The target is an archaeal DUF3168 domain-containing protein.

Target sequence: MGFYEVYKGFFEAFKTKMEEIEALKQVVLGERFKLAKLPLAIINPTETMISQEHIGSKLRLTVSFDVILVIRETEPEDWFENILTVMASVVDKVLQDRTVNEKCKDIIPVRFMPGEVRFADKMYYGGLIEFRALIFYSP

Starting minibinder sequence: SRALQEWLARVRAANAEARRRGLAEVTVRYWGRDDRGHLVLFTAVLRYRPDGKLLNFELDFDFDADKNQ

Structure prediction before any mutation:
Amino acid sequence: MGFYEVYKGFFEAFKTKMEEIEALKQVVLGERFKLAKLPLAIINPTETMISQEHIGSKLRLTVSFDVILVIRETEPEDWFENILTVMASVVDKVLQDRTVNEKCKDIIPVRFMPGEVRFADKMYYGGLIEFRALIFYSP
Amino acid sequence: SRALQEWLARVRAANAEARRRGLAEVTVRYWGRDDRGHLVLFTAVLRYRPDGKLLNFELDFDFDADKNQ
Repeated sequence: MGFYEVYKGFFEAFKTKMEEIEALKQVVLGERFKLAKLPLAIINPTETMISQEHIGSKLRLTVSFDVILVIRETEPEDWFENILTVMASVVDKVLQDRTVNEKCKDIIPVRFMPGEVRFADKMYYGGLIEFRALIFYSP
Repeated sequence: SRALQEWLARVRAANAEARRRGLAEVTVRYWGRDDRGHLVLFTAVLRYRPDGKLLNFELDFDFDADKNQ
């Protein structure tokens, strides 16, 4: 199995896991221009660090990516609880199966930063969850 | 995750207390264990406007990734 298939397979499995989350109405992999149902999760790959294991030809992939959350906020006083609830649903789902259906060795959340998110040329309230996944790959 | 839910309950309680008391900032730290028994440090920093509204917050997770290698 080649590198691209391993990498794509991980993100497709992660997307499938996110689609099981009741709090999310839509999940997309990569940025989209179409209006989507909210709450929306956008899976945004950012960086992959590649290193060799000490022995053999096995490669260690440290796959970093963001889950960008976009929520519909009509009343500002509720945004804190809404974004915490959606964020917690995502993080809890990941922690229930840290192998992402056996597509990685482990995955952890790193940080959550709430804020304004640009989507389809409009500003929304939302936030960003940073994740880091460890994948071993043998070419 | 019990640790995540316990921490978030503490974050929610701290937010309510900080707003009631008119604090400018509060930090919530929680040492928990994940489902594998490993120690995890959860940290939240919440900042407030002078009028008492929540200005921003940031959550950090410090999982012991070395135990998973």

All structures and binding effects described here come from computation, not measurement.

## Mutant 1

The Gln5Met/Leu46Ala/Leu54Tyr/Leu59Phe variant is predicted to bind far less avidly than the starting design. It has no reliable modelled placement. Originally, binder Gln5 hydrogen-bonds to target Asp92, and the three leucines cover target Trp79, Phe80, Met87 and Phe112. Methionine gives up that polar bond, alanine may leave a cavity, and the new rings may crowd the surface.

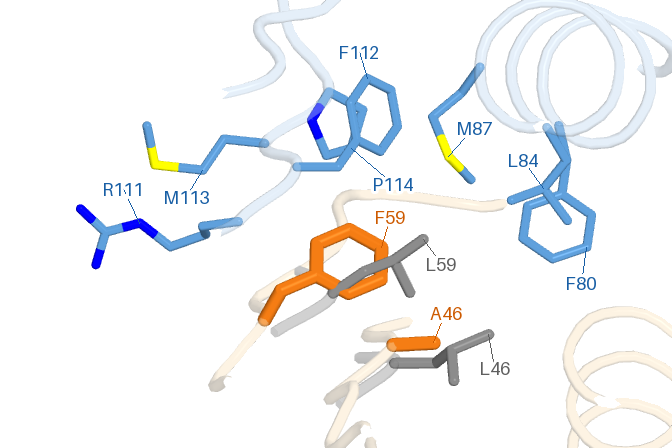
Leu59Phe and Leu46Ala overlaid on the earlier pose near target Phe80, Met87 and Phe112, with old side chains gray, new ones orange and target residues blue. These views use one predicted model apiece and draw its polar contacts as dashes; the text counts only contacts that most of the models share.

## Mutant 2

Ser1Phe/Leu4Asn/Phe63Met hurts predicted binding badly. In the starting design, the backbone of binder Ser1 hydrogen-bonds to target Asp92, Leu4 rests on target Val91, and Phe63 lies against target Leu95, Arg98, Ile108 and Pro109. The mutant's position is uncertain, but polar asparagine is plausibly a poor partner for a valine.

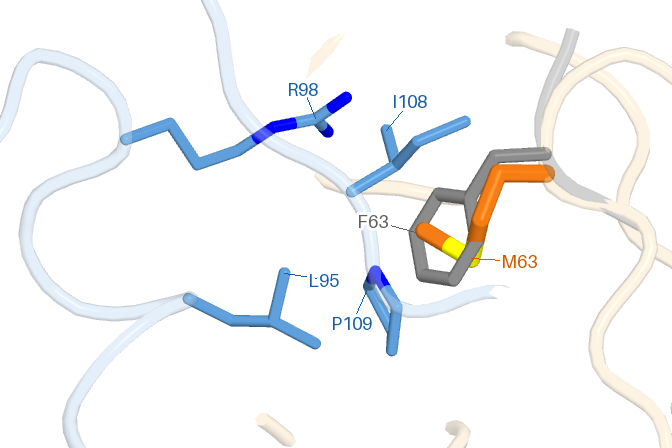
Phe63Met beside target Leu95, Arg98, Ile108 and Pro109.

## Mutant 3

Ser1Asn/Arg12Tyr/Asn15Phe falls far short of the starting design in the predictions. No dependable complex emerges. In the binder's helix, Arg12 had formed a salt bridge with target Glu81, and Asn15 had leaned on target Phe80. Two aromatic rings remove that charge pairing and may be hard to accommodate.

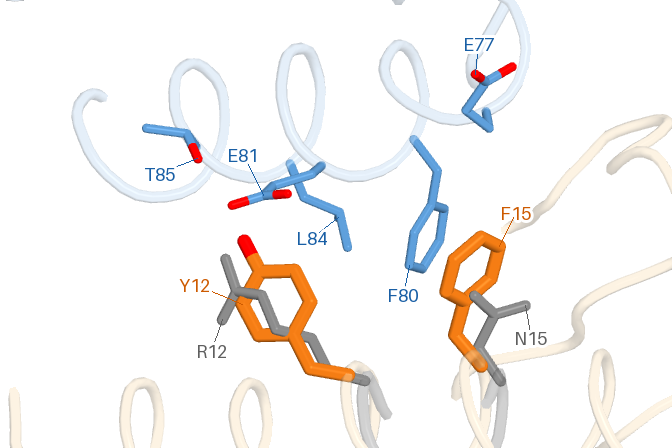
Arg12Tyr and Asn15Phe near target Phe80, Glu81 and Leu84.

## Mutant 4

For Asp35Thr/Arg36Lys/Leu59Lys, the computed result is a large loss of binding. The model cannot place this mutant with confidence. Binder Asp35 only grazed the target, and lysine preserves the charge that Arg36 offered target Asp106. Leu59Lys is the likeliest culprit, since it brings a charge to nonpolar target Met87 and Phe112.

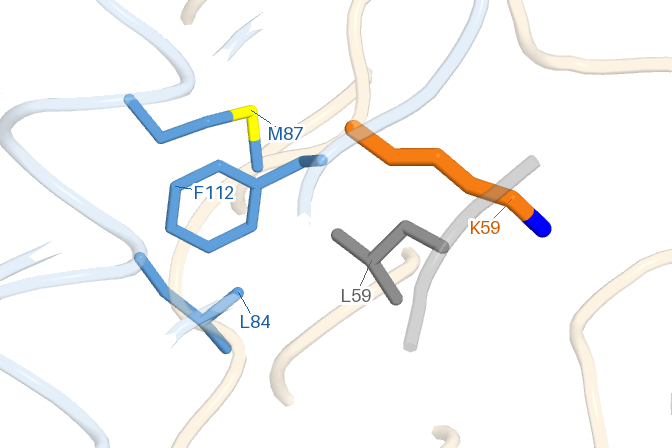
Leu59Lys overlaid on the earlier pose near target Leu84, Met87 and Phe112.

## Mutant 5

Asn15Phe/Arg36Asn makes the design bind much worse in the model. Its docking is unresolved. Neutral asparagine cannot reproduce the salt bridge from binder Arg36 to target Asp106, and phenylalanine again adds bulk beside target Phe80. Either could be responsible.

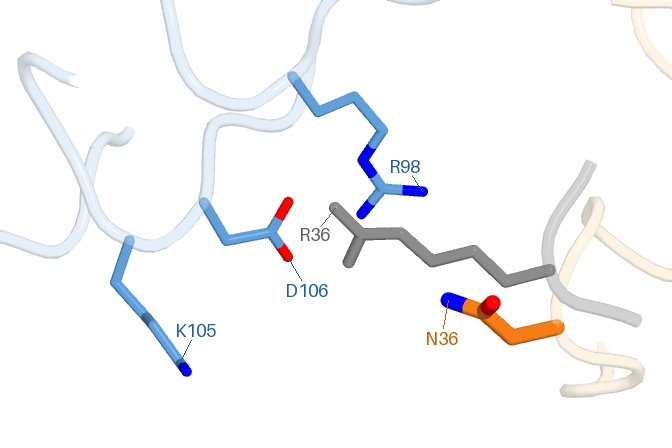
Arg36Asn near target Arg98 and Asp106.

## Mutant 6

The Arg36Asn/Phe61Leu variant is expected to bind about as well as the starting design, which is retained. The binder, however, sits differently. Its Phe61 had lain along target Pro109, Val110 and Arg111, with backbone bonding to Val110; Leu61 instead meets target Ile42 and Phe119, and Asn36 has no lasting partner. The tie therefore does not show that the original site tolerates these mutations.

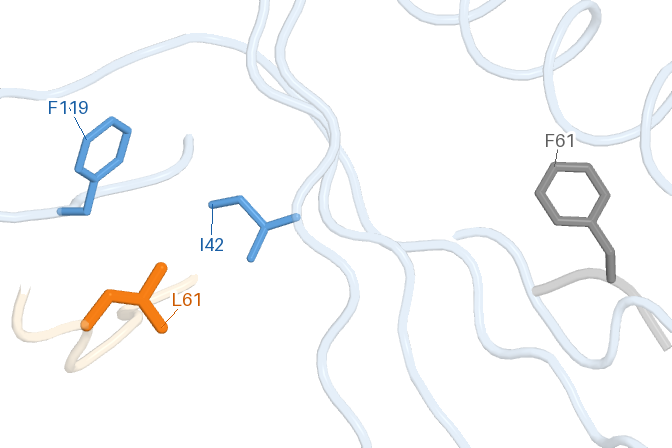
Phe61Leu near target Ile42 and Phe119, with the old binder overlaid on the new pose.

## Mutant 7

Glu58Leu/Leu59Ile helps predicted binding, and this mutant becomes the best design so far. Both positions are on the binder's third strand. Glu58 only brushed the target, whereas Leu58 lies against target Arg111 and Met113. Ile59 keeps the backbone hydrogen bond and side-chain contact with target Phe112 but no longer reaches Met87. Added nonpolar contact and isoleucine's preference for strands could each contribute.

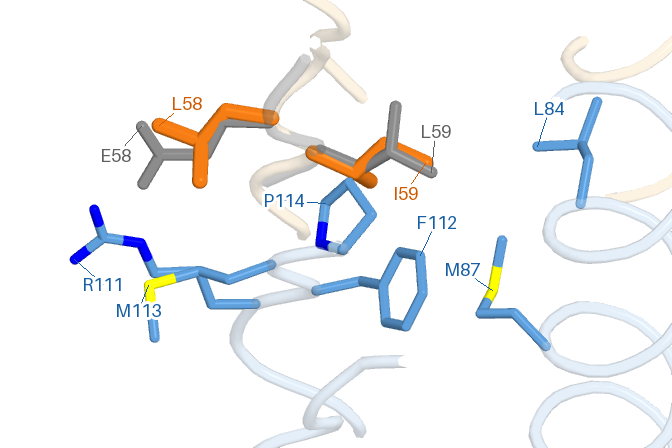
Glu58Leu and Leu59Ile near target Arg111, Phe112 and Met113.

## Mutant 8

Arg36Asn/Phe57Tyr/Phe61Ala/Phe63Asn is predicted to underperform the best design so far by a wide margin. No credible arrangement is found. Binder Phe57 had nestled among target Trp79, Phe80, Phe112 and Pro114, where tyrosine would introduce a hydroxyl. The other mutations remove the salt bridge to target Asp106 and both rings flanking target Pro109.

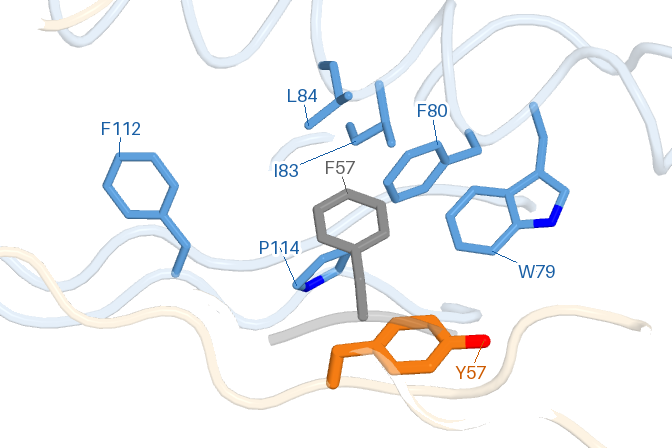
Phe57Tyr among target Trp79, Phe80, Phe112 and Pro114.

## Mutant 9

With Glu25Arg/Leu58Glu/Ile59Leu, the predicted result is a loss relative to the best design so far. Binder position 25 stays clear of the target. Glu58 keeps its contacts with target Arg111 and Met113 and adds a salt bridge to Arg111, Leu59 still pairs with target Phe112, and binder Ser1 slips off target Leu95. The mutant reverses the earlier pair of mutations, and the new salt bridge evidently does not ensure a gain.

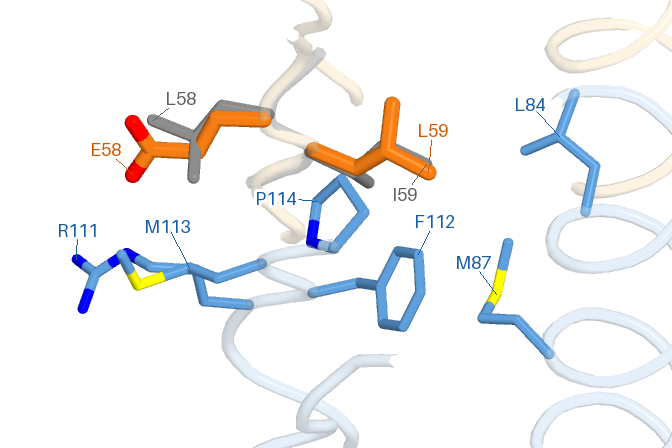
Leu58Glu and Ile59Leu near target Arg111, Phe112 and Met113.

## Mutant 10

Ile59Leu/Asp64Asn makes computed binding much worse. Binder Leu59 regains target Met87 while holding on to Phe112, and position 64 has no persistent partner with either side chain. Binder Ser1 again loses target Leu95, but these small shifts do not explain so large a drop.

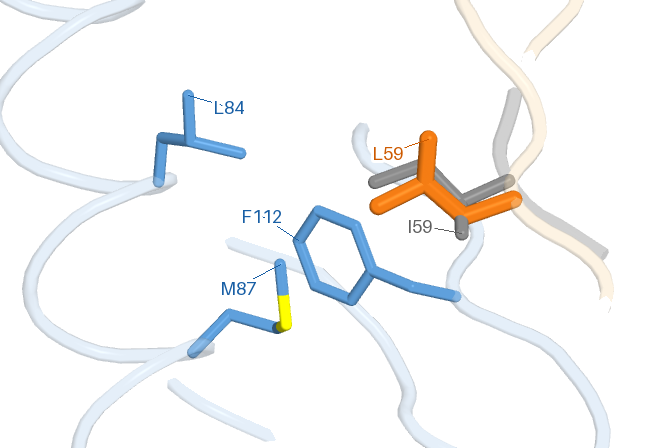
Ile59Leu near target Leu84, Met87 and Phe112.

## Mutant 11

The Leu4Tyr/Asn15Leu/Phe57Trp/Phe61Met variant is predicted to bind far less avidly than the best design so far. Its location on the target is unclear. Larger rings replace binder Leu4, against target Val91 and Asp92, and Phe57, in the target's aromatic cluster, so crowding is plausible. The contacts of binder Asn15 with target Phe80 and of Phe61 with target Pro109 may also suffer.

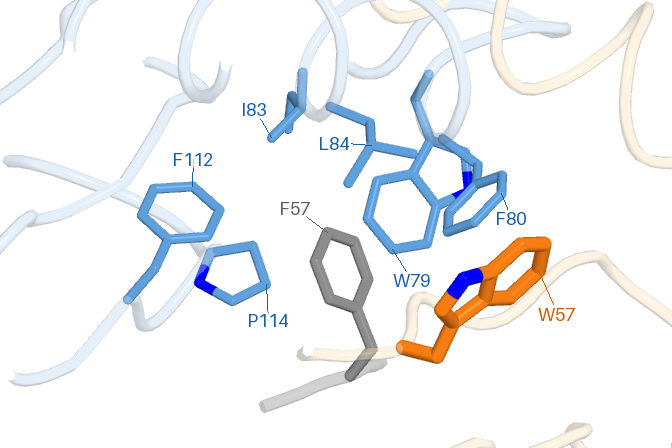
Phe57Trp overlaid on the earlier pose among target Trp79, Phe80 and Phe112.

## Mutant 12

Ser1Met/Leu8Tyr/Val11Pro/Phe63Leu severely hurts predicted binding. The model settles on no trustworthy complex. Binder Leu8 had fitted against target Leu84 and Ala88, where tyrosine may be too large. Val11 made only glancing contact, but proline there would probably disrupt the binder's helix. The other two mutations alter residues bordering target Leu95.

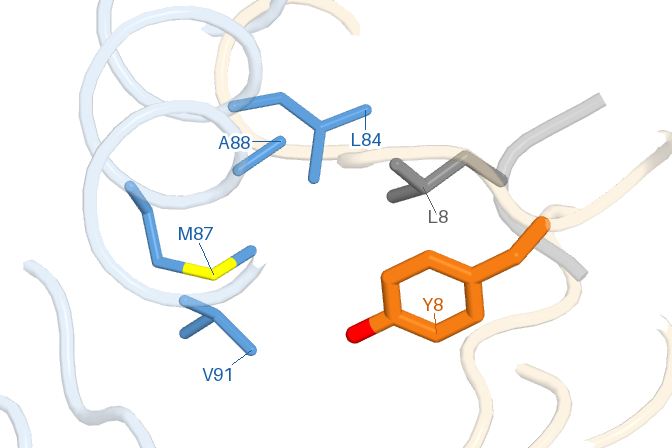
Leu8Tyr overlaid on the earlier pose near target Leu84 and Ala88.

## Mutant 13

His38Lys/Ile59Leu/Asp60Glu is predicted to outperform the best design so far and takes its place. Binder Leu59 recovers target Met87, Glu60 maintains the salt bridge that Asp60 made with target Arg111, and position 38 remains out of contact. Glutamate's longer reach may help, although no mutation is tested alone. Ile59Leu also appeared in two losing mutants, so its context seems to matter.

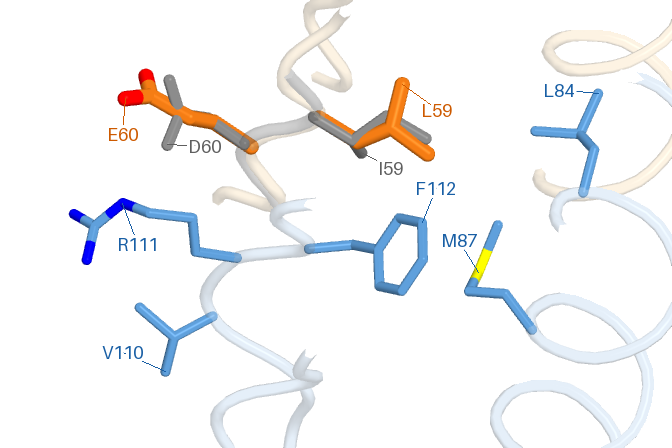
Ile59Leu and Asp60Glu near target Met87, Arg111 and Phe112.

## Mutant 14

For Leu4Phe/Asp34Ser/Glu60Gln/Phe63Met, the computed result is a steep loss against the best design so far. The binding geometry is left undetermined. Two salt bridges lose their acid: binder Asp34 to target Arg98, and binder Glu60 to target Arg111. The side chains facing target Val91 and Ile108 change shape as well, so the cause cannot be isolated.

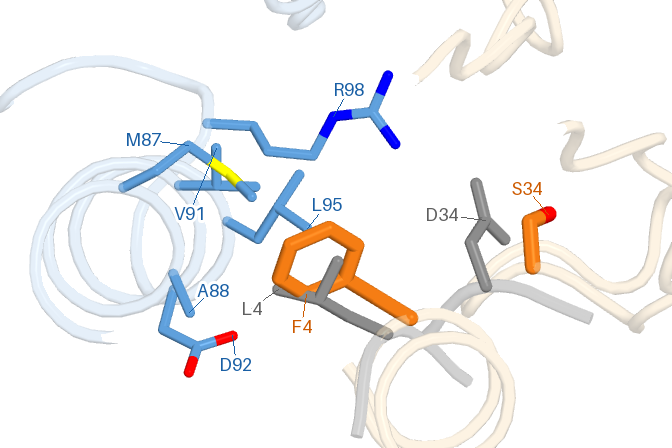
Leu4Phe and Asp34Ser near target Val91, Asp92 and Arg98.

## Mutant 15

Leu4Ala/Phe57Tyr makes the design bind far worse in the prediction. No convincing placement remains. Alanine offers target Val91 much less surface than binder Leu4 did. Binder Phe57 was enclosed by target Trp79, Phe80, Ile83, Leu84, Phe112 and Pro114, a nonpolar pocket where a hydroxyl would probably lack a partner.

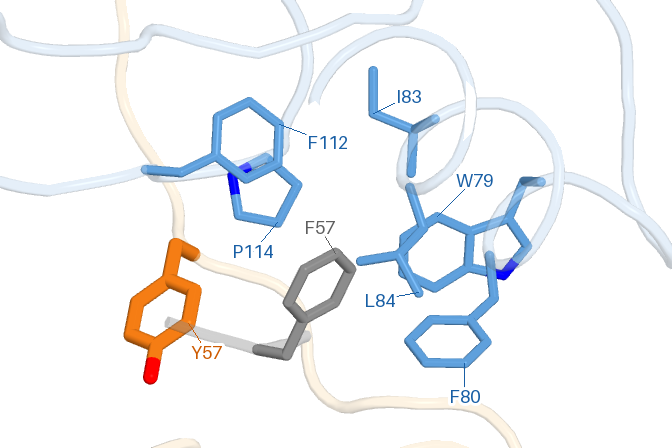
Phe57Tyr overlaid on the earlier pose among target Phe80, Ile83, Leu84 and Phe112.

## Mutant 16

The Trp7Phe/Arg36Lys/Leu55Lys/Leu58Glu variant is expected to bind more avidly than the best design so far, and replaces it. Binder Lys36, like arginine, bridges to target Asp106 despite the neighbouring positive charge of Arg98. Position 7 stays off the target, position 55 still just skims target Trp79, and Glu58 keeps target Met113 but releases Arg111. Binder Leu8 newly reaches target Met87, hinting at a closer helix fit, though the contacts give no clear reason for the gain.

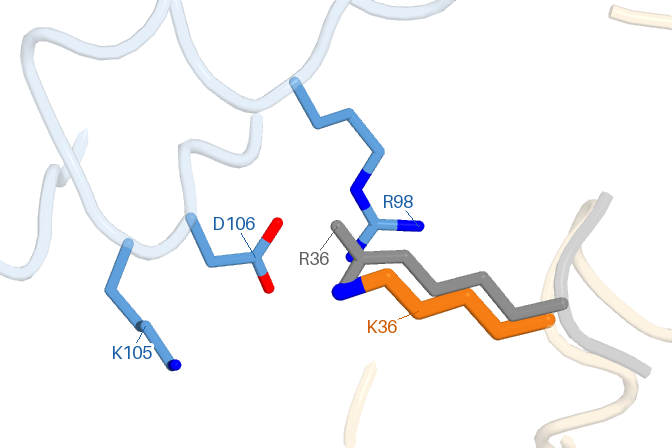
Arg36Lys near target Arg98 and Asp106.

## Mutant 17

Asp34Tyr/Lys36Glu/Phe57Val/Phe61Thr greatly hurts predicted binding. The mutant cannot be positioned reliably. It removes the binder's acid facing target Arg98 and puts a negative charge opposite target Asp106. Valine and threonine also probably underfill the spaces that binder Phe57 and Phe61 occupied beside target Phe112 and Pro109, respectively.

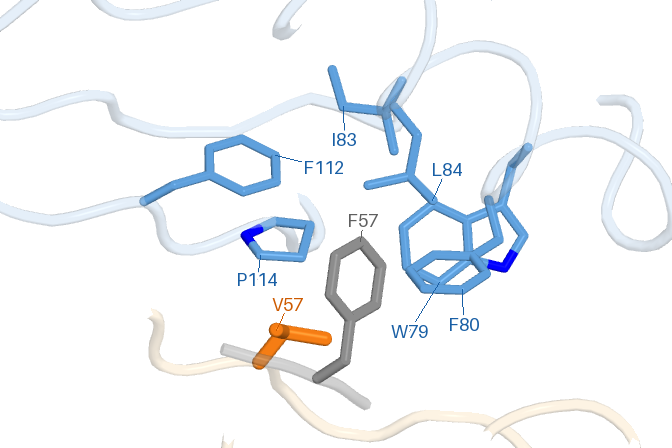
Phe57Val among target Trp79, Phe80, Ile83 and Phe112.

## Mutant 18

Leu8Val/Asp34Glu/Phe61Asn underperforms the best design so far in the model. The binder adopts another orientation. Of target Leu84, Met87 and Ala88, its shorter Val8 retains only Leu84; Glu34 loses the bridge to target Arg98; and Asn61 leaves the target strand for a faint contact with Asn44. Together with mutant 6, this suggests that Phe61 helps fix the binder's position.

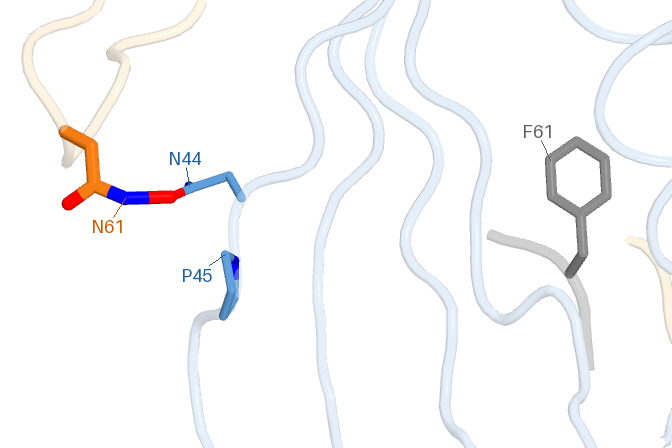
Phe61Asn near target Asn44 and Pro45, with the old binder overlaid on the new pose.

## Mutant 19

For Asp34Gln/Phe63Met, the predicted result is parity with the best design so far, which is kept. Binder Gln34 hydrogen-bonds to target Arg98 in place of the salt bridge, and Met63 covers target Leu95, Ile108 and Pro109 but not Arg98. Binder Lys36 loses both its bridge to target Asp106 and its repulsive closeness to Arg98, effects that may offset each other. Phe63Met thus need not have caused the losses in mutants 2 and 14.

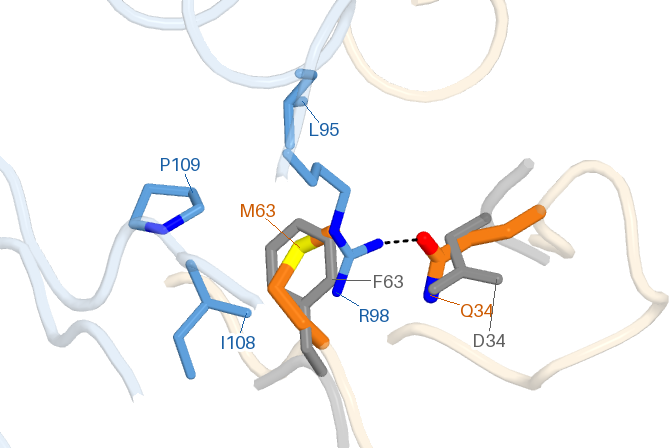
Asp34Gln and Phe63Met near target Leu95, Arg98, Ile108 and Pro109.

## What the target wants

The best design overall is mutant 16, which has a confidently modelled interface and is predicted to bind far better than the start. It carries Trp7Phe/Arg36Lys/His38Lys/Leu55Lys/Asp60Glu, with positions 58 and 59 back at their original residues.

Final sequence: SRALQEFLARVRAANAEARRRGLAEVTVRYWGRDDKGKLVLFTAVLRYRPDGKLKNFELEFDFDADKNQ

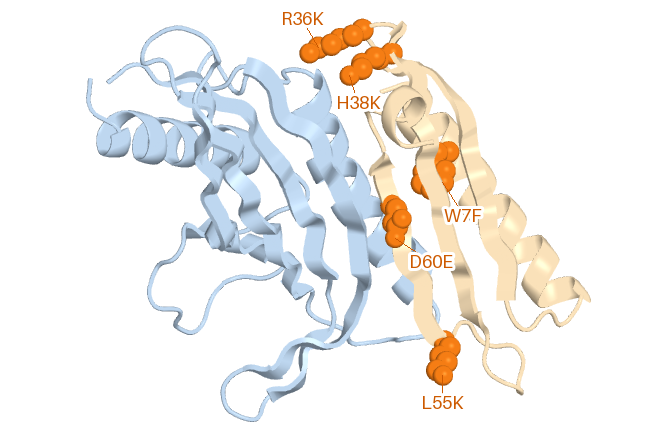
The final complex, with the target pale blue, the binder pale orange and side chains that differ from the start shown as orange spheres.

The predictions favor a binder strand that pairs with target Val110 and Phe112 through the backbones of positions 61 and 59. They favor phenylalanine at 57 in the target's Trp79/Phe80/Phe112 pocket, leucine or isoleucine at 59, phenylalanine at 61, and phenylalanine or methionine at 63. Binder leucines at 4, 8, 46 and 54 cover the nonpolar target surface from Trp79 to Val91.

Around this core, the favored designs set binder Arg12 against target Glu81, aspartate or glutamine at 34 against target Arg98, and lysine or arginine at 36 near target Asp106. They also keep an acid at 60, although its bridge to target Arg111 is not seen in the final model.

Since every mutant combines mutations, the cautions are inferences. The predictions argue against replacing binder Phe57 or Phe61, putting a charge or ring at 59, resizing the contacting leucines, or introducing proline or bulky rings on the helix face. All the predicted gains leave the core phenylalanines intact and come with conservative or peripheral changes.